User: The target is ribosomal protein L11 methyltransferase from a termite gut metagenome, possibly just one domain of it.

Target sequence: MNYLEFTFHTIPSTEIIHDVLSAVLGEVGFDSFMEHECGIKGYIPKEAFNKEAMEEALRDFPLDDVRISYIWQEAEDKDWNEEWEKNRQ

Starting binder: RRPRVRIVEYYVRVPGPLPPGRHNYPVRGPPDDVDPDRILNAIARPVRDDRGRYWLRFVLVVRLPQ

Backbone model:
Amino acid sequence: MNYLEFTFHTIPSTEIIHDVLSAVLGEVGFDSFMEHECGIKGYIPKEAFNKEAMEEALRDFPLDDVRISYIWQEAEDKDWNEEWEKNRQ
Amino acid sequence: RRPRVRIVEYYVRVPGPLPPGRHNYPVRGPPDDVDPDRILNAIARPVRDDRGRYWLRFVLVVRLPQ
């Protein structure tokens, strides 16, 4: 099963806003997130993706005065364990 | 429309390294003043302290009483 990779940008761009965005997206099926310049990358299985649910959650974002935009693409299966293994020291 | 919220940050000791980035780990060991029924969203990421010890940094979105 393939993933969708979303690249989210936030204005303003702060660690707390990225944390809250990740938490909100987790409620609509995203299962992992990576740091990205001025935002985050989020990953969701294609079969779990519901655009209307995601956009409603973004519309109801719990912090004031945050603008969120995104682009997306199909992502190849990445072995997150391989990346973790490379970073084990 | 949307509830007023409090953002709560805390750390939980873990035995070793975990995959980098933010993940939906189950909430563990929240501060005593957090009512579990008011937690709306949660996220955690692994961090390492100056002594090389491993932690999960949790961030919770908690609904305030209205």
């Amino acid at each position: 099963m393939n993933y969708l990779e979303f690249t989210f940008h936030t204005i303003p761009s702060t660690e707390i806003i990225h944390d809250v965005l990740s938490a909100v997206l987790g409620e609509v099926g995203f299962d992992s997130f990576m740091e990205h310049e001025c935002g985050i990358k989020g990953y969701i299985p294609k079969e779990a993706f519901n655009k209307e649910a995601m956009e409603e959650a973004l519309r109801d974002f719990p912090l004031d005065d945050v603008r969120i935009s995104y682009i997306w693409q199909e992502a190849e299966d990445k072995d997150w364990n391989e990346e973790w293994e490379k970073n084990r020291q | 429309r949307r509830p007023r919220v409090r953002i709560v940050e805390y750390y939980v000791r873990v035995p070793g390294p975990l995959p980098p980035g933010r993940h939906n780990y189950p909430v563990r060991g929240p501060p005593d003043d957090v009512d579990p029924d008011r937690i709306l969203n949660a996220i955690a990421r692994p961090v390492r302290d100056d002594r090389g010890r491993y932690w999960l940094r949790f961030v919770l979105v908690v609904r305030l009483p209205q």

Reply: All structures and binding changes here are computed predictions, not experimental observations.

User: Suppose the binder's Arg22 to Glu edit were introduced. What would happen to binding?

Reply: It is predicted to weaken. Arg22, in a binder loop, lies against the target's His18, Asp19, Ser22 and Phe33, forms salt bridges with Asp19 and Glu35, and makes a backbone hydrogen bond with Phe33. The mutant cannot be placed reliably on the target, plausibly because glutamate brings negative charge to an acidic pocket.

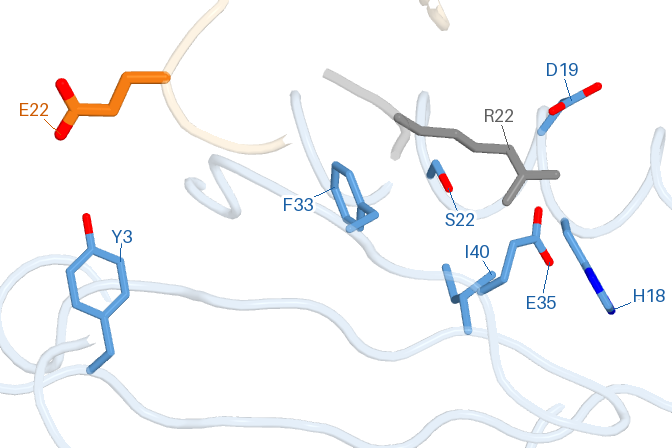
Arg22 to Glu near the target's Asp19, Phe33 and Glu35, with the old side chain gray, the new one orange and target residues blue. Dashes in these pictures mark polar contacts in a single prediction; the text counts only contacts that most of the models share.

User: True or false: relative to the running best, still the starting binder, Arg22 to Tyr would favor binding.

Reply: False; it is predicted to disfavor binding. No dependable binding mode emerges. Tyrosine is large but neutral, so it presumably cannot replace the salt bridges to the target's Asp19 and Glu35.

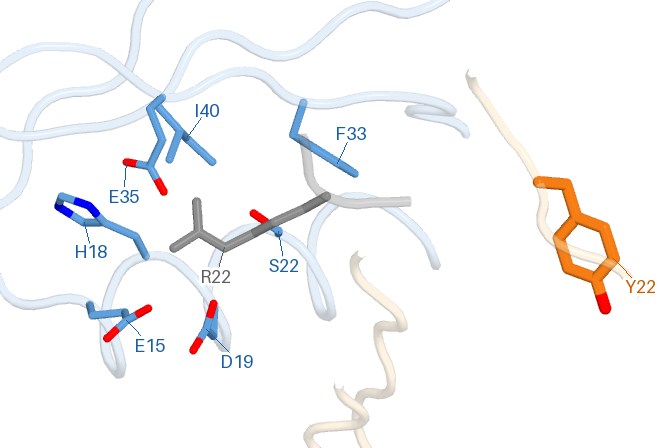
Arg22 to Tyr, with the target's His18, Asp19, Phe33 and Glu35.

User: Is Gly21 to Asp bad news for binding?

Reply: Yes, binding is expected to weaken. The binder's Gly21 only grazes the target's Phe33 and Met34, yet the mutant's placement is uncertain. The loop may need glycine's flexibility to position Arg22, or the target's nearby Asp31 may repel the new charge.

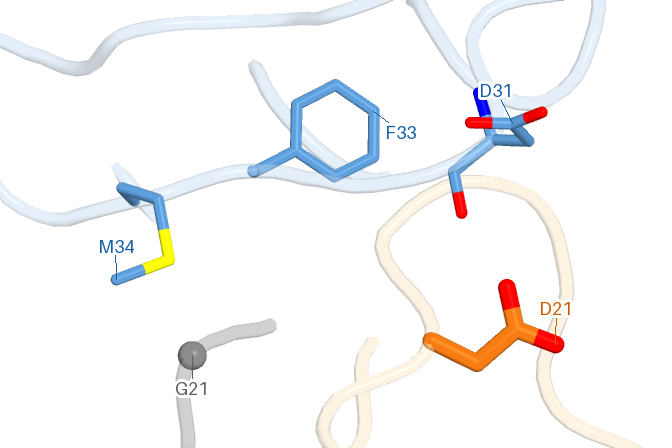
Gly21 to Asp beside the target's Asp31, Phe33 and Met34.

User: What do Val5 to Arg and Arg22 to Tyr together do to the strength of the complex?

Reply: They weaken it in the prediction. Val5, on the binder's first strand, rests on the target's Pro62, and with both edits there is no reliable bound arrangement. Tyr22 was already unfavorable alone, so the effect of Arg5 is unclear.

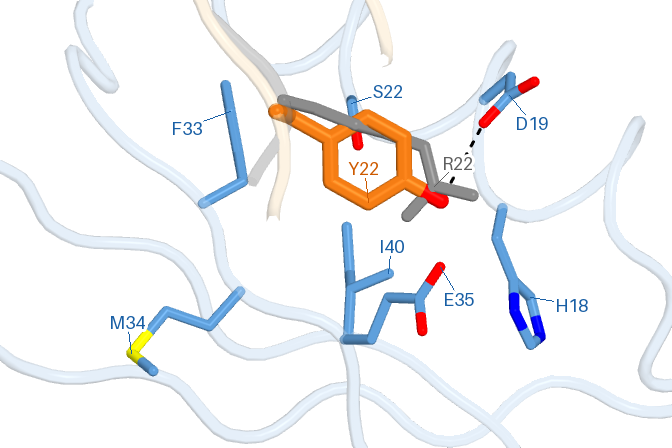
Arg22 to Tyr, with the target's Asp19, Ser22, Phe33 and Glu35.

User: Suppose Ala42 to Ser were introduced. What would happen?

Reply: Predicted binding improves greatly, and this mutant becomes the running best. On the binder's second strand, alanine brushes the target's Ala23, while serine brushes both Ala23 and Glu27. Such faint contacts do not explain so large a gain.

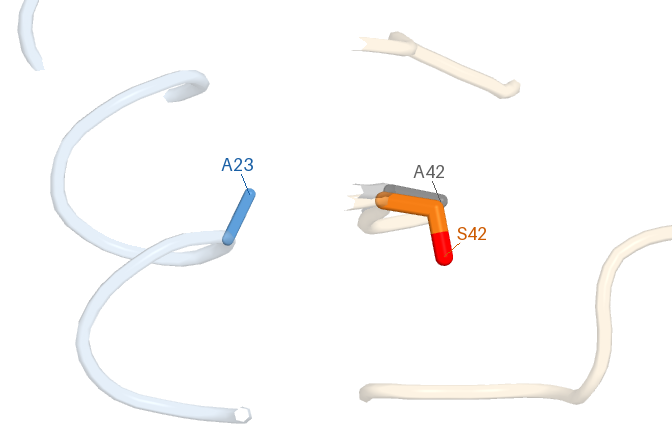
Ala42 to Ser next to the target's Ala23.

User: True or false: relative to the new running best, Val59 to Asn would favor binding.

Reply: False; it is predicted to disfavor binding strongly. Val59, on the binder's third strand, sits against the target's Asp19, and the mutant has no well-defined place on the target. Valine's branched, nonpolar side chain suits a strand, so asparagine may cost both packing and local structure.

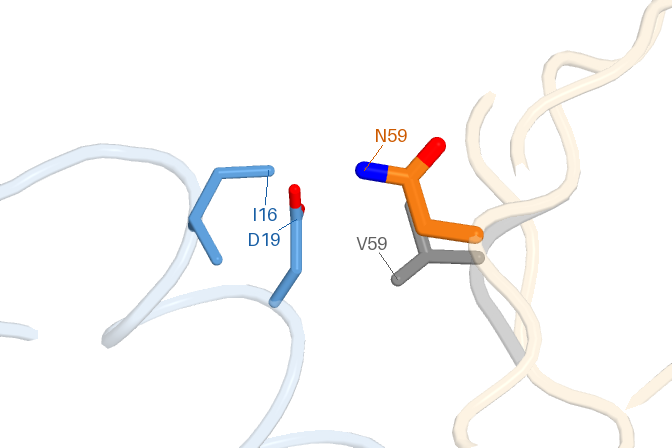
Val59 to Asn, with the target's Ile16 and Asp19.

User: Is combining Arg2 to Lys with Ser42 to Ala bad news?

Reply: Yes, very bad news for predicted binding. In the running best, the loop residue Arg2 hydrogen-bonds to the backbone of the target's Phe61, leans on Pro62 and forms a salt bridge with Asp64, while Ser42 skims Ala23 and Glu27. The mutant's position becomes uncertain. Undoing the favorable serine edit could account for the loss, so lysine cannot be singled out.

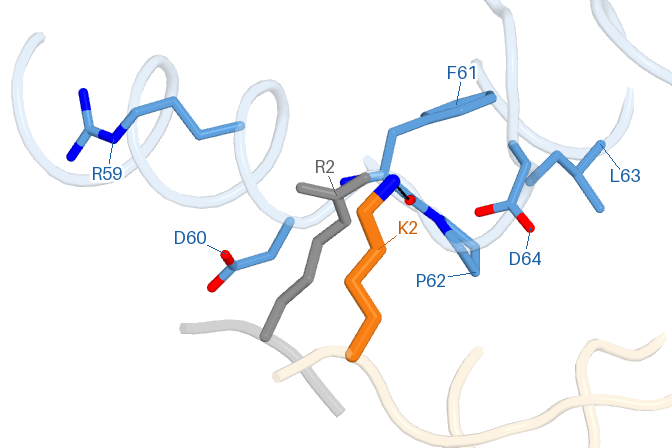
Arg2 to Lys near the target's Phe61, Pro62 and Asp64.

User: What does Arg2 to Tyr do to the complex?

Reply: It is predicted to weaken it. Tyrosine settles against the target's Asp60, giving up arginine's contacts with Phe61, Pro62 and Asp64. A rigid ring may fit this target loop less well than a flexible chain.

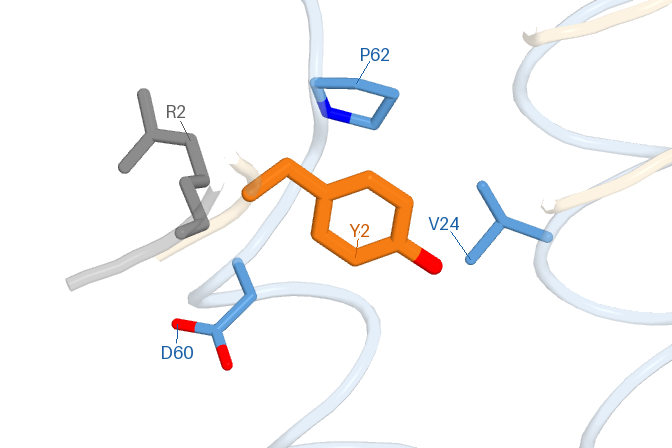
Arg2 to Tyr, with the target's Val24, Asp60 and Pro62.

User: Suppose Ile7 to Phe and Val59 to Thr were introduced together. What would happen?

Reply: Binding would probably weaken sharply. The binder's first-strand Ile7 touches the target's Leu63, and Val59 touches Asp19, but the mutant cannot be positioned with confidence. Phenylalanine may be too bulky or threonine too polar; the pair does not tell us which.

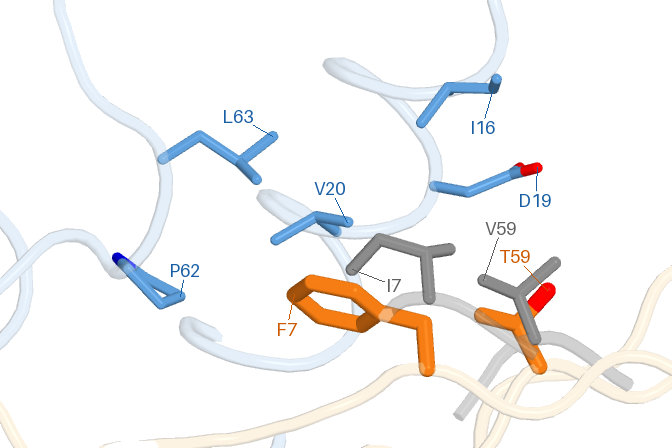
Ile7 to Phe and Val59 to Thr, with the target's Ile16, Asp19, Val20 and Leu63.

User: True or false: Asn41 to His with Arg45 to Glu would favor binding over the running best.

Reply: True, and by a wide predicted margin, so both second-strand edits join Ser42 in the running best. His41 keeps asparagine's packing on the target's Ala23 and Val24 and also reaches Glu27. Glu45 loses arginine's salt bridge with Glu15 and puts a like charge near Glu15 and Asp19, which looks unfavorable. The ring's broader contact might outweigh that, but neither edit is seen alone.

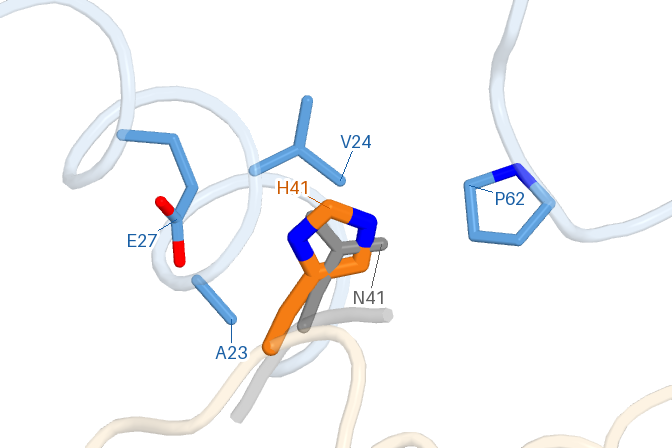
Asn41 to His, with the target's Ala23, Val24 and Glu27.

User: Is Arg22 to Leu bad news?

Reply: Yes, the predicted loss is large. The mutant finds no convincing fit. Leucine offers a nonpolar surface for the target's Phe33 but no charge for Asp19 and Glu35, suggesting that packing alone is insufficient here.

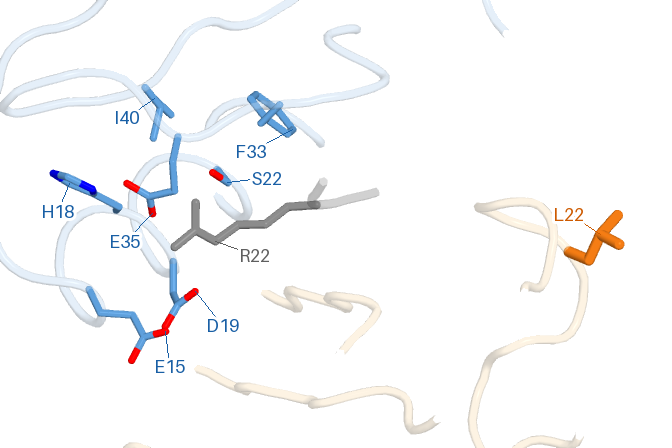
Arg22 to Leu among the target's Asp19, Ser22, Phe33 and Glu35.

User: What does Ser42 to Gly do to the complex?

Reply: Nothing notable to its predicted strength, so serine stays. Both residues just graze the target's Ala23. Elsewhere, the binder's Asn24 gains packing and a backbone hydrogen bond with the target's Asp31, while the binder's His23 loses touch with the target's Ser32. Serine's hydroxyl seems dispensable, and why alanine fared worse remains unexplained.

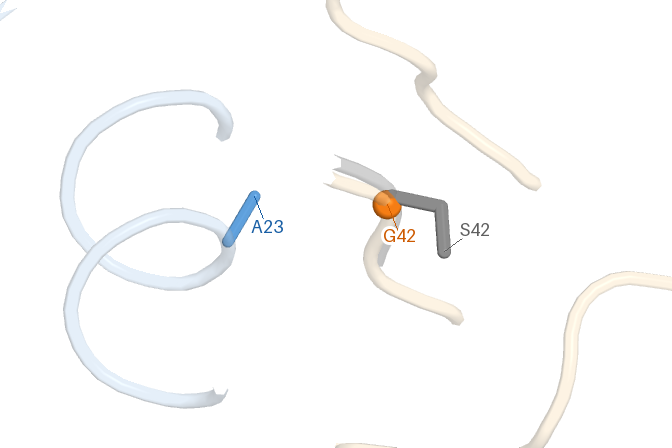
Ser42 to Gly beside the target's Ala23.

User: Suppose Val5 to Ala were introduced. What would happen?

Reply: Binding would likely become much weaker. Valine packs against the target's Pro62, whereas alanine keeps no consistent contact. It is probably too short to reach that nonpolar ring.

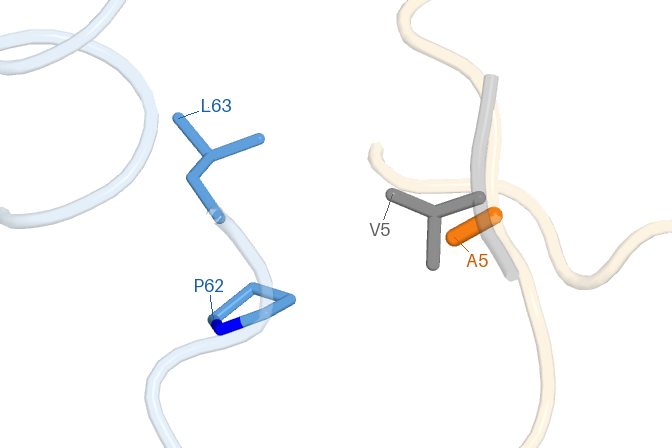
Val5 to Ala, with the target's Pro62 and Leu63.

User: True or false: Arg22 to Lys with Val61 to Met would favor binding over the running best.

Reply: False; the pair is predicted to disfavor it strongly, leaving no trustworthy bound arrangement. Lysine keeps the charge but lacks the flat, hydrogen-bonding tip that may help arginine span the target's Asp19 and Glu35. Methionine could crowd the spot where the binder's third-strand Val61 meets the target's Val20 and Pro62. Either edit could be responsible.

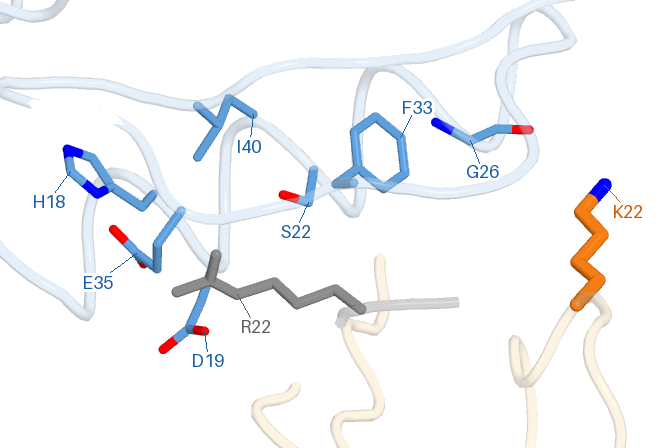
Arg22 to Lys, with the target's His18, Asp19, Phe33 and Glu35.

User: Is Asn24 to Pro bad news?

Reply: No, it is good news for predicted binding, and the edit joins the running best. The binder's Asn24 hydrogen-bonds to the backbone of the target's Phe30, while proline instead packs against Gly26 and Asp31. That packing, perhaps with a stiffer loop around Arg22, seems to outweigh the lost bond.

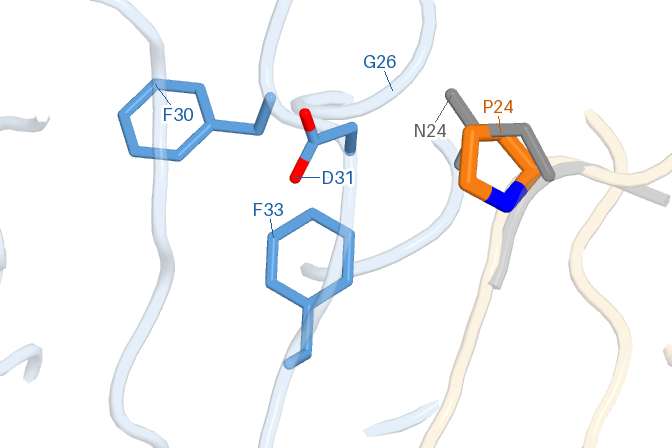
Asn24 to Pro near the target's Gly26, Phe30 and Asp31.

User: What does Arg2 to Met do to the complex?

Reply: Nothing notable in the prediction, so arginine stays. Methionine only skims the target's Asp64, losing the salt bridge, the hydrogen bond to Phe61 and the packing on Phe61 and Pro62. Those contacts therefore seem dispensable in this design, and their loss alone may not explain tyrosine's earlier result.

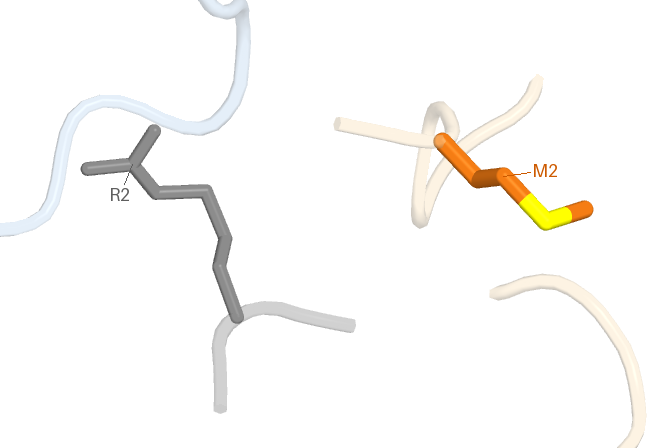
Arg2 to Met, with no target residue near enough to be drawn.

User: Which design is best overall, and what does this target want from a binder?

Reply: The best carries Asn24 to Pro, Asn41 to His, Ala42 to Ser and Arg45 to Glu. It is predicted to bind far better than the starting binder, with a confidently modelled interface.

Final binder: RRPRVRIVEYYVRVPGPLPPGRHPYPVRGPPDDVDPDRILHSIAEPVRDDRGRYWLRFVLVVRLPQ

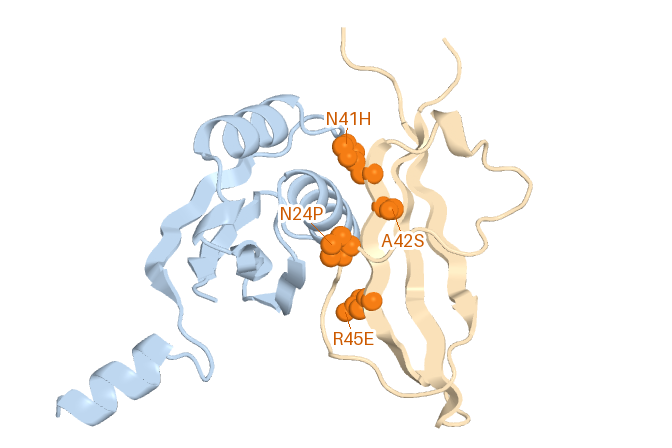
The whole final complex, with the target pale blue, the binder pale orange and side chains that differ from the start as orange spheres.

The predictions favor arginine at binder position 22, pairing with the target's Asp19 and Glu35 while lying on Phe33. In the same loop, they favor glycine at 21 and proline at 24.

Along the target helix from Glu15 to Glu27, the modelled interface uses the binder's nonpolar Ile7, Ile43, Val59 and Val61, along with His41 on Ala23, Val24 and Glu27, and Arg57 paired with Glu15 and Asp19. Ile43 and Arg57 were never varied, and His41 and Glu45 are supported only as a pair. Valine is favored at 5, although its contact with the target's Pro62 is not evident in the final model. Position 42 accepts serine or glycine, and position 2 arginine or methionine.

The predictions argue against acidic or neutral replacements for Arg22, aspartate at 21, tyrosine at 2, alanine at 5 or 42, and asparagine at 59.